# Nanobody mutations against a Crp/Fnr family regulator

The target is a Crp/Fnr family transcriptional regulator from Aquabacterium sp.: MSHAAPQTLAAKAILHEPGEQGQVWRLMDGALRLDEVDASGDRRFAGLLLPGDLVGGEMLTLGVYAMRAQALVPVRLLPVQSTQGAPVSPEAALQSFVRMQQRTAALMSMRSGTAEERVSRLILLLAGHDDDRVVLPILKDMADITDLAMESVSRVMSKLKQAGALIERGRRHLFALRRSQLLASPSQFALMGS

The starting nanobody, numbered sequentially along the chain, is: QVQLQESGGGLVQAGGSLRLSCAASGNIRSNNLMGWYRQAPGKEREFVAGILGNGLTLYADSVKGRFTISRDNAKNTVYLQMNSLKPEDTAVYYCAVFNFPLFFFFFLLPYWGQGTQVTVSS

The two are predicted to dock like this:
């Protein structure tokens, strides 16, 4: 029974810890955070995974998870057929390389500019190109990703809601996204252009 | 370039102990992993134990509680203390250095030692 269906994971759920071994997944929906864990058990935000990315991919080379992976929002995962230490297919390697370049650029932009620019870029990144809705992480997670104080993120979120760029559409942090109003924010010129 | 020098393998009775050493020379980046892998005849190479640049130690489930990895950062040397050895621990043990940020794990080739034989007799 090597066939598997997509699986879901609730927001905040931990998918894996350093030192565990397990499944490699492809992220189909949602977002995950990666954390470095040091010998004292202290955790530091270290990466963001978005749809199309491999999750736990270090199993393919290291044979062990080296980072903590935790859901930022509800996620849907598809198992990847791989053995410990086996090389990835050339197609998977190329896809991962392109996505890594895109992820690196996105993370750099999440951590530079004004608080409004950083938070807006994060919201747009999590929503994707074609989605007028977004599920957002808790404020602490957004602050970690953007390298901002939670108070700064909270103020930007309130401003975006007041301006109508985000409209709460139910439970579990689902928002309708008004991209034109998000892009019209005075701080957003570098994010999108028009 | 990184060069790896392994030592400490041998023949031991079940329940016995061995200590492996691996000295790494060359430029070792922070956030790397230094560790041990093993390959038994007819099997794929598997992870045994590792230590990250930040000091975190990692163990495969099959060796947890029996093996201890440690690192002397001044000498860039990693040690594997193997206690309560079992016949299924028989393998060639390879020292490895993954000299790269963990996020790039797909694209990096590790440096490998030549391997040292560990044989556990019943």
């Amino acid at each position: 029974m090597s066939h598997a269906a997509p699986q879901t994971l609730a927001a905040k759920a931990i998918l894996h810890e350093p030192g565990e071994q397990g499944q490699v997944w492809r992220l189909m929906d949602g977002a995950l955070r990666l954390d470095e864990v040091d010998a004292s058990g202290d955790r530091r935000f270290a990466g963001l995974l978005l749809p199309g990315d491999l999750v736990g991919g270090e199993m393919l080379t290291l044979g062990v998870y080296a980072m903590r992976a935790q859901a930022l929002v509800p996620v849907r995962l598809l198992p990847v057929q791989s053995t410990q230490g086996a090389p990835v297919s050339p197609e998977a390697a190329l896809q991962s390389f392109v996505r890594m370049q895109q992820r690196t650029a996105a993370l750099m932009s999440m951590r530079s500019g004004t608080a409004e620019e950083r938070v807006s870029r994060l919201i747009l990144l999590l929503a994707g190109h074609d989605d007028d809705r977004v599920v957002l992480p808790i404020l602490k997670d957004m602050a970690d990703i953007t390298d901002l104080a939670m108070e700064s993120v909270s103020r930007v979120m309130s401003k975006l809601k007041q301006a109508g760029a985000l409209i709460e559409r139910g439970r579990r942090h689902l928002f309708a996204l008004r991209r034109s109003q998000l892009l019209a924010s005075p701080s957003q010129f570098a994010l999108m252009g028009s | 370039q990184v060069q790896l020098q392994e030592s400490g393998g041998g023949l031991v009775q079940a329940g016995g102990s061995l200590r492996l050493s691996c000295a790494a020379s060359g430029n070792i980046r922070s956030n790397n992993l230094m560790g041990w892998y093993r390959q038994a005849p007819g099997k794929e190479r598997e992870f045994v134990a590792g230590i990250l640049g930040n000091g975190l130690t990692l163990y495969a489930d099959s060796v947890k509680g029996r093996f201890t990895i440690s690192r002397d950062n001044a000498k860039n040397t990693v040690y594997l203390q193997m206690n309560s050895l079992k016949p299924e621990d028989t393998a060639v043990y390879y020292c490895a250095v993954f000299n790269f940020p963990l996020f790039f794990f797909f694209f990096l080739l590790p440096y490998w030692g030549q391997g040292t034989q560990v044989t556990v007799s019943s």

All structures and effects described here come from computation, and none has been measured by experiment.

## The CDR loops and the target's helices and strands

Q: Binder L33 grazes target L62, while binder F103 rests against target L34, M100 and R103. What follows from L to P at position 33 and F to G at position 103?

A: Predicted affinity falls steeply, and the mutant has no reliable placement on the target. Glycine removes a large hydrophobic side chain and proline restricts the backbone, so either could be responsible. The starting design remains the parent.

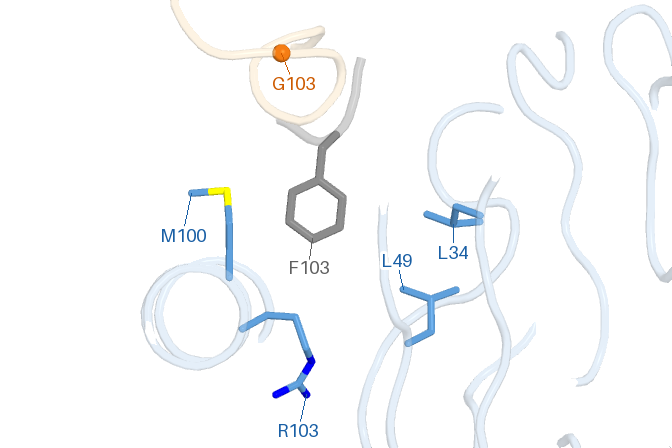
F to G at position 103 near target L34, M100 and R103, with the old side chain gray, the new one orange and the target blue. These views use one predicted model apiece and draw its polar contacts as dashes; only those that persist from model to model count as bonds in the text.

Q: Binder F105 lies against target G57, and its backbone hydrogen-bonds to target T61. What about F to T at position 105, with F to L at position 103?

A: Predicted affinity is essentially unchanged, and the parent stays. L103 meets target T104, T105 only brushes target T61, and binder L102 leaves target A66. Neither ring seems essential in this parent.

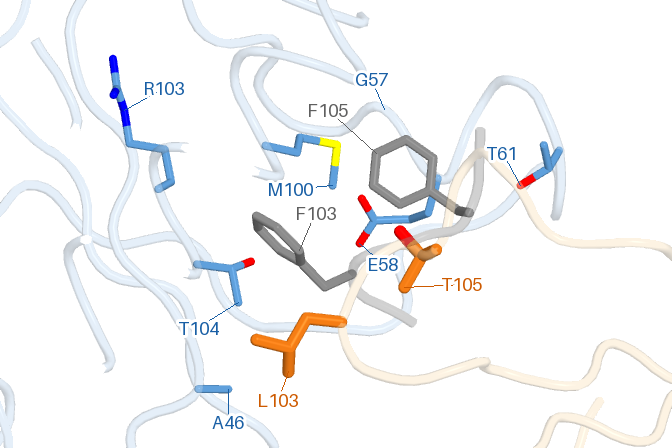
F to L at position 103 and F to T at position 105, near target G57, T61, M100 and T104.

Q: Binder N54 hydrogen-bonds to the backbone of target V37 and touches target D38, while binder L56 covers target P18, V37 and D38. How do N to F at position 54 and L to Y at position 56 fare?

A: The mutant badly underperforms in silico, with no dependable binding pose, and is dropped. Phenylalanine cannot make the amide's hydrogen bond, and two rings may crowd this edge of the target.

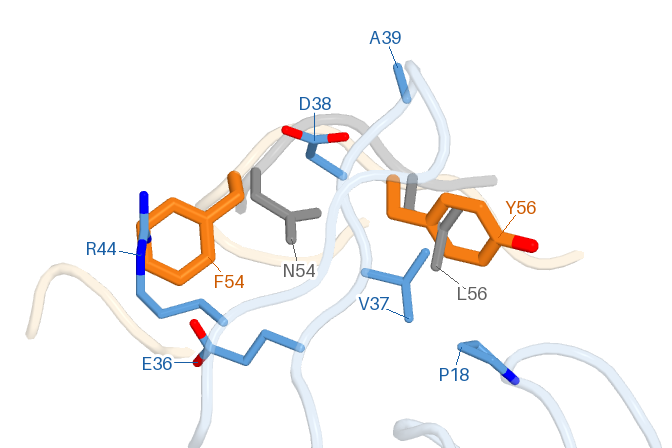
N to F at position 54 and L to Y at position 56, near target P18, V37 and D38.

Q: Binder F98 contacts target L62, and binder F106 contacts target G57. What is the effect of F to I at position 98 and F to S at position 106?

A: The pair is predicted to destabilize the complex severely and is discarded. No trustworthy pose emerges. Lost nonpolar surface is a plausible cause, though the two mutations cannot be separated.

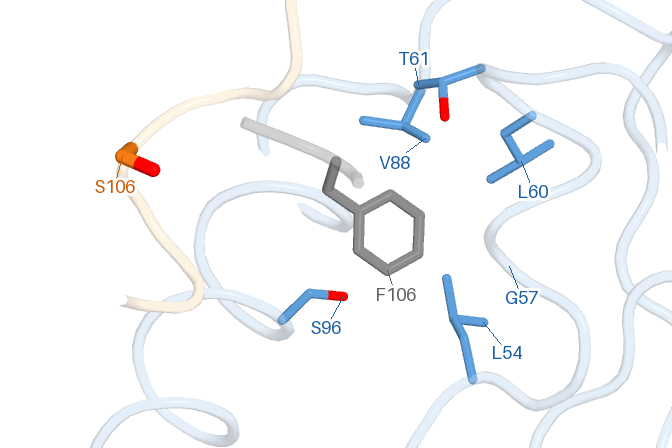
F to S at position 106, near target L54, G57, T61 and S96.

Q: Binder N32 has no lasting contact, and F106 still faces target G57. What happens with N to Y at position 32 and F to I at position 106?

A: Predicted affinity rises, making this mutant the parent. The binder shifts, with Y32 against target L62 and A66 and I106 just reaching target T61 and A93. Binder F103 takes over target F97 from binder F107, and binder L102 leaves target A66. The tyrosine may help by covering nonpolar surface, and position 106 apparently needs no ring.

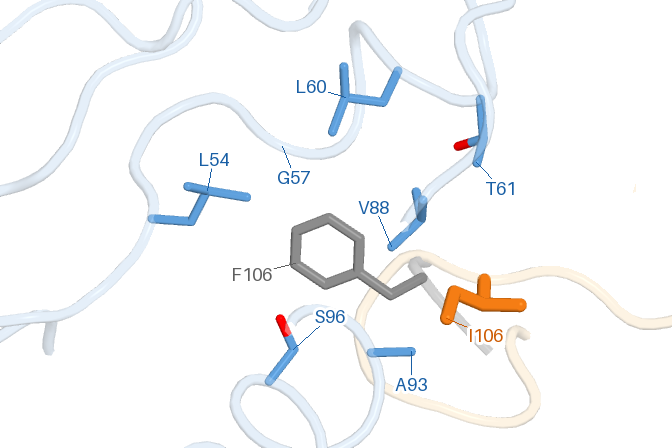
F to I at position 106, near target G57, T61 and A93.

## CDR2 and the patch around target T61 and L62

Q: Binder N54 hydrogen-bonds to target V37, and binder G55 skims target A39. How does the complex respond to N to I at position 54 and G to Y at position 55?

A: The modelled interaction gets much weaker, no credible pose is found, and the parent is kept. Isoleucine lacks the hydrogen-bonding amide, and this turn may also depend on glycine's flexibility.

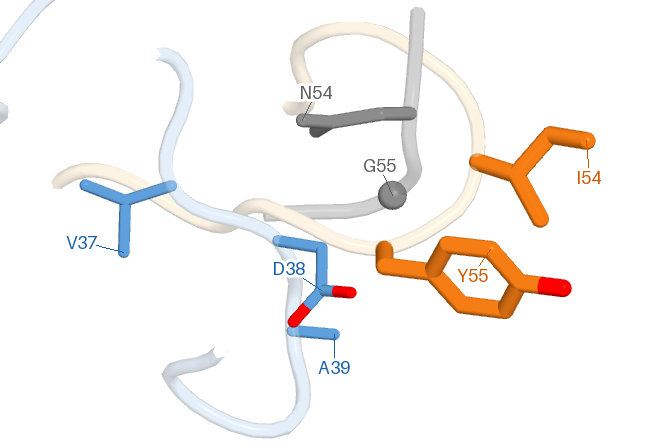
N to I at position 54 and G to Y at position 55, near target V37, D38 and A39.

Q: Binder L58 sits on target P18 and G19. Binder F105 touches target L54 and G57 and hydrogen-bonds through its backbone to target T61. What comes of L to I at position 58 and F to L at position 105?

A: This mutant is expected to be a far weaker binder and is set aside. I58 keeps only target G19, and binder L56 loses target V37. L105 retains the hydrogen bond but moves onto target L62. Since threonine was tolerated at 105 in an earlier pair, suspicion leans toward isoleucine's branched shape loosening CDR2.

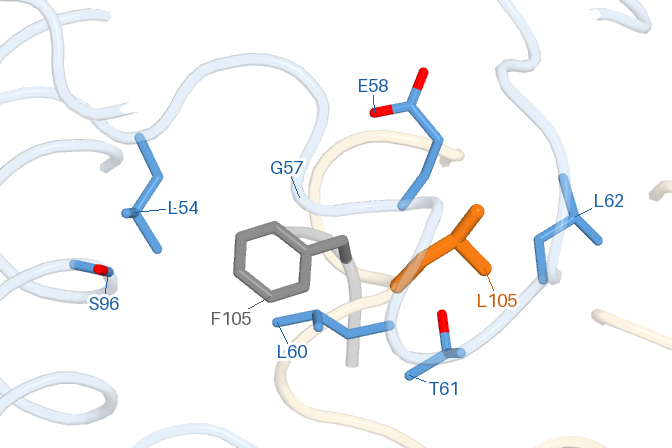
F to L at position 105, near target L54, G57, T61 and L62.

Q: Binder Y59 only grazes target G19, and F98 leans on target L62. Where do Y to G at position 59 and F to Y at position 98 lead?

A: The mutant performs on a par with the parent in silico and does not replace it. G59 still grazes target G19. Y98 keeps target L62 and hydrogen-bonds to the backbone of target T61, while binder F105 loses its bond to that residue. One bond may simply offset the other.

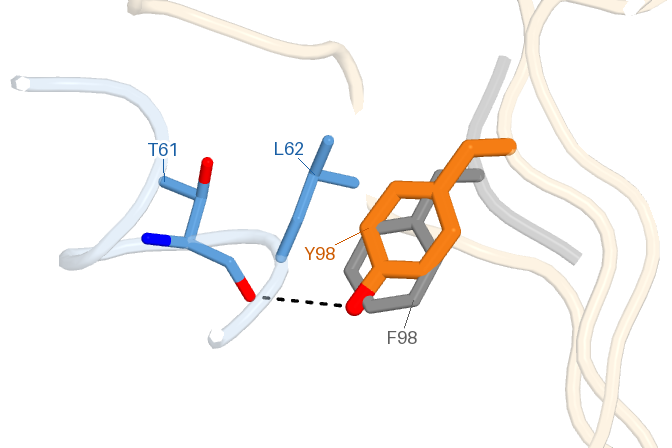
F to Y at position 98, beside target T61 and L62.

Q: Neither binder G53 nor binder L108 touches the target consistently. What do G to S at position 53 and L to A at position 108 do?

A: They are predicted to stabilize the complex, and the mutant becomes the parent. S53 remains out of contact and A108 lightly meets target T61 and L62, but the pose moves. Binder L33 settles on target L62, and binder F103 trades target F97 for E36 and A46. Binder Y32 leaves target L62 and A66. The benefit is probably indirect, perhaps because a smaller residue at 108 lets the loops reseat.

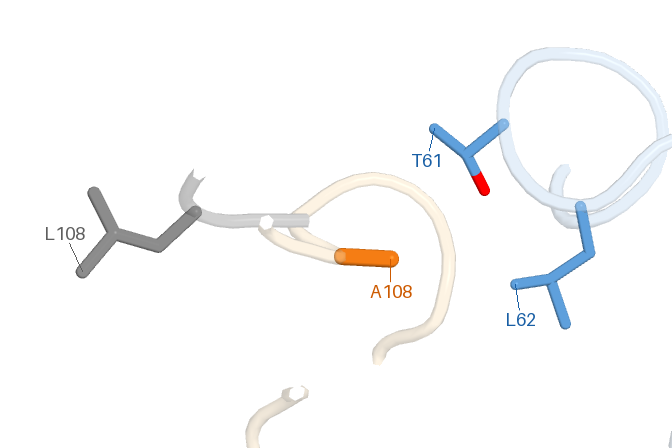
L to A at position 108, beside target T61 and L62.

## Around target P18, V37, L62 and M100

Q: Binder L56 spans target P18, V37 and D38, and binder F104 touches target M100. What results from L to V at position 56 and F to L at position 104?

A: Predicted affinity falls sharply, so the parent stands. V56 reaches only target D38, whereas L104 keeps target M100 and adds target L34. Binder F103 also loses target A46. Valine looks too short to bridge the target's loop and strand.

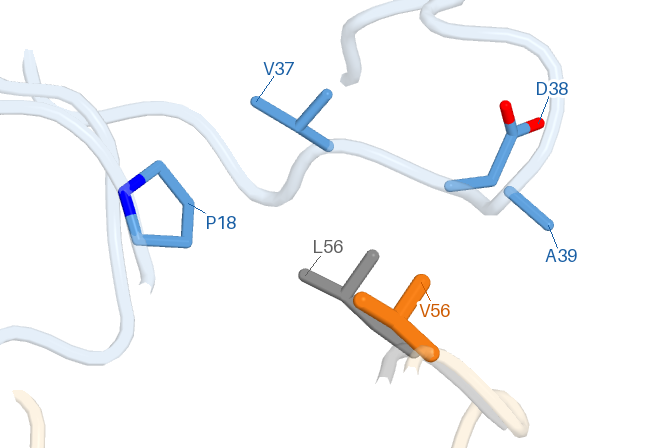
L to V at position 56, near target P18, V37 and D38.

Q: Binder L33 now rests on target L62, and L58 on target P18 and G19. How do L to D at position 33 and L to Y at position 58 compare with the parent?

A: The mutant underperforms by a wide margin in silico, cannot be placed with confidence, and is dropped. Burying a charge against leucine is likely costly, and tyrosine may be too bulky for the target's loop.

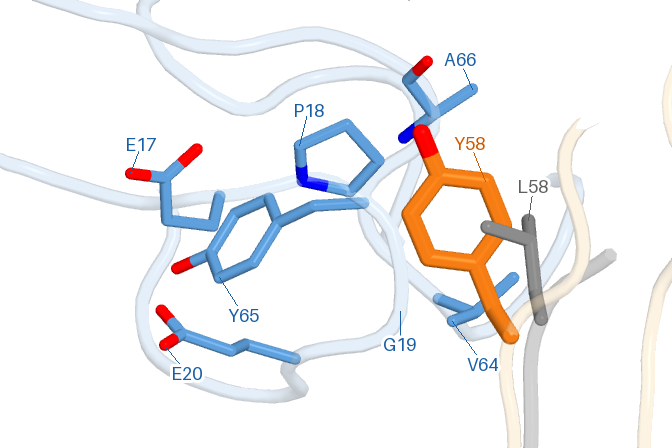
L to Y at position 58, near target P18, G19 and V64.

Q: Binder F107 lies on target F97 and M100, and L33 on target L62. What about L to I at position 33 with F to I at position 107?

A: The modelled interaction gets weaker, and neither mutation is kept. I33 hardly reaches target L62, and I107 holds target F97 but loses M100. New contacts from binder F104 to target F97 and binder I106 to target L54 do not compensate. Side-chain reach seems to matter alongside hydrophobicity.

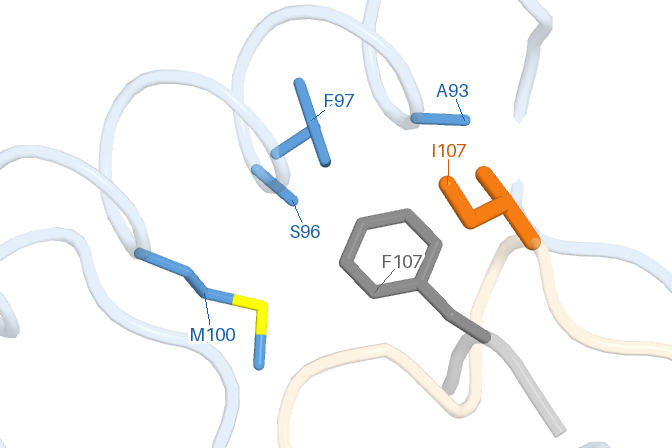
F to I at position 107, near target F97 and M100.

Q: With N54 hydrogen-bonded to target V37 and F98 on target L62, what follows from N to K at position 54 and F to L at position 98?

A: The mutant is expected to be a weaker binder, leaving the parent in place. L98 still touches target L62. K54 contacts target D38 and forms a backbone-to-backbone hydrogen bond with target A39, but loses the V37 bond and approaches target R44. Repulsion between those positive charges may contribute, as may binder F103 leaving target E36, A46 and M67.

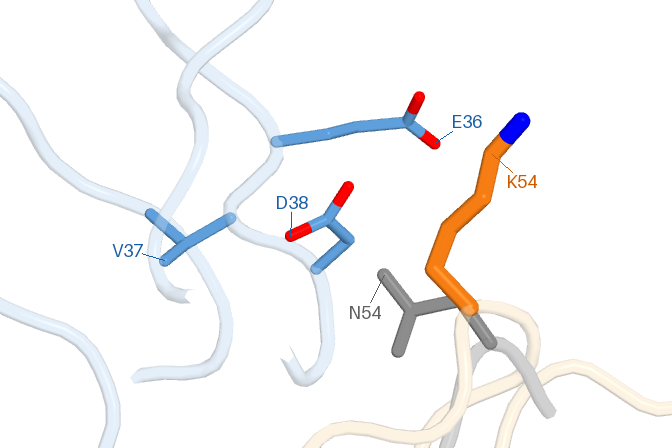
N to K at position 54, near target E36, V37 and D38.

Q: Binder G55 skims target A39, beside L56 on target P18, V37 and D38. What is the effect of G to L at position 55 and L to V at position 56?

A: The pair is predicted to destabilize the complex greatly and is discarded. L55 finds no lasting partner, V56 again touches only target D38, and binder N54 loses its bond to target V37. Both valine mutants lose the same contacts at 56, which implicates that mutation without isolating it.

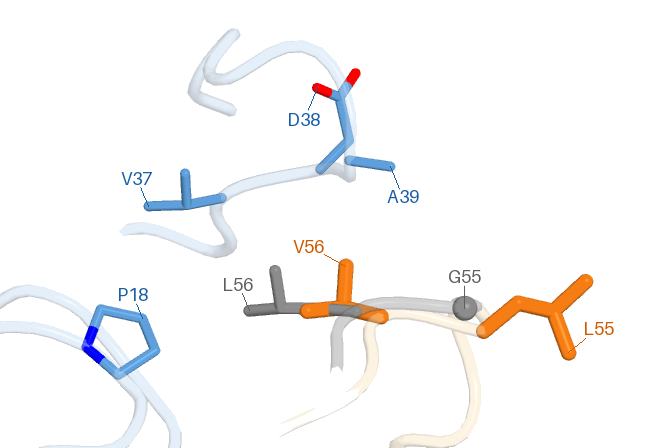
G to L at position 55 and L to V at position 56, near target P18, V37, D38 and A39.

Q: Binder T57 and N99 have no persistent target contacts. What happens with T to P at position 57 and N to Q at position 99?

A: The mutant outperforms the parent in silico and replaces it. Neither new residue touches the target steadily, though binder L56 gains target A39 and binder F98 gains target T61. Proline might stiffen CDR2 helpfully, but the contacts do not settle the cause.

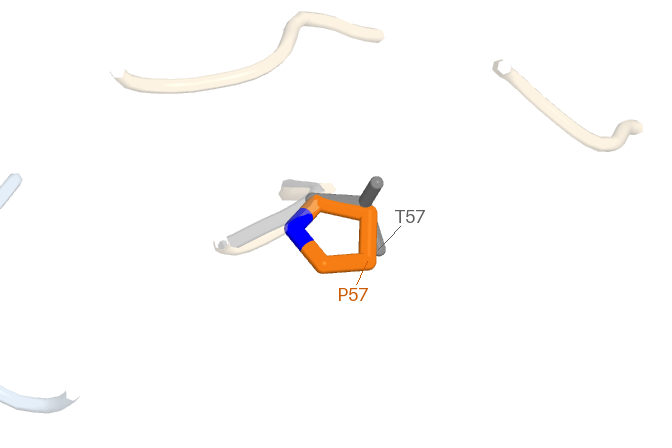
T to P at position 57, with no target residue close enough to be drawn.

## The whole interface

This last mutant is the best overall, with a confidently modelled interface and a predicted affinity far above the starting design's. It carries N to Y at position 32, G to S at 53, T to P at 57, N to Q at 99, F to I at 106 and L to A at 108.

Its sequence is: QVQLQESGGGLVQAGGSLRLSCAASGNIRSNYLMGWYRQAPGKEREFVAGILSNGLPLYADSVKGRFTISRDNAKNTVYLQMNSLKPEDTAVYYCAVFQFPLFFFIFALPYWGQGTQVTVSS

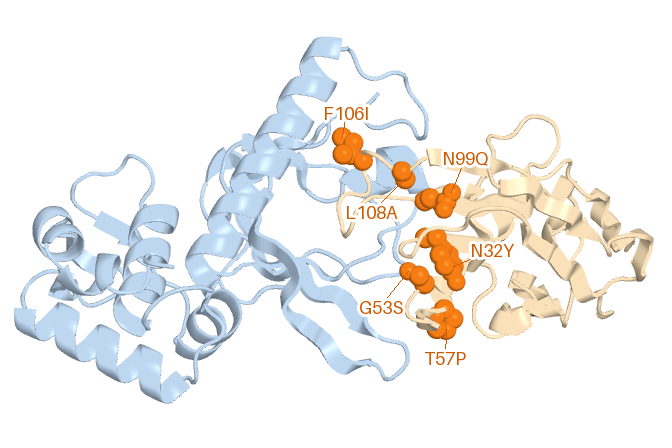
The final complex, with the target pale blue, the binder pale orange and side chains that differ from the start as orange spheres.

Against this target, the predictions favor broad hydrophobic coverage with a few hydrogen bonds. Binder L33, Y37, F98 and F105 surround target L62, with Y37 bonding to its backbone and the F105 backbone bonding to target T61. Binder F47 covers target V64. Large nonpolar side chains at binder 104 and 107 meet the helix bearing target M100, while F103 lies on target E36, A46 and M67. Rings at 103 and 105 may be replaceable.

CDR2 appears the most demanding. The predictions favor asparagine at 54, bonding to target E36 and the V37 backbone, glycine at 55, and leucines at 56 and 58 to reach target P18. They disfavor bulky or positive residues at 54, shorter, beta-branched or aromatic replacements for those leucines, and proline, aspartate or isoleucine at 33. Because mutations came in pairs, these preferences are inferences. Every predicted gain involved a position with no steady contact beforehand, which favors preserving the central contacts and adjusting the residues around them.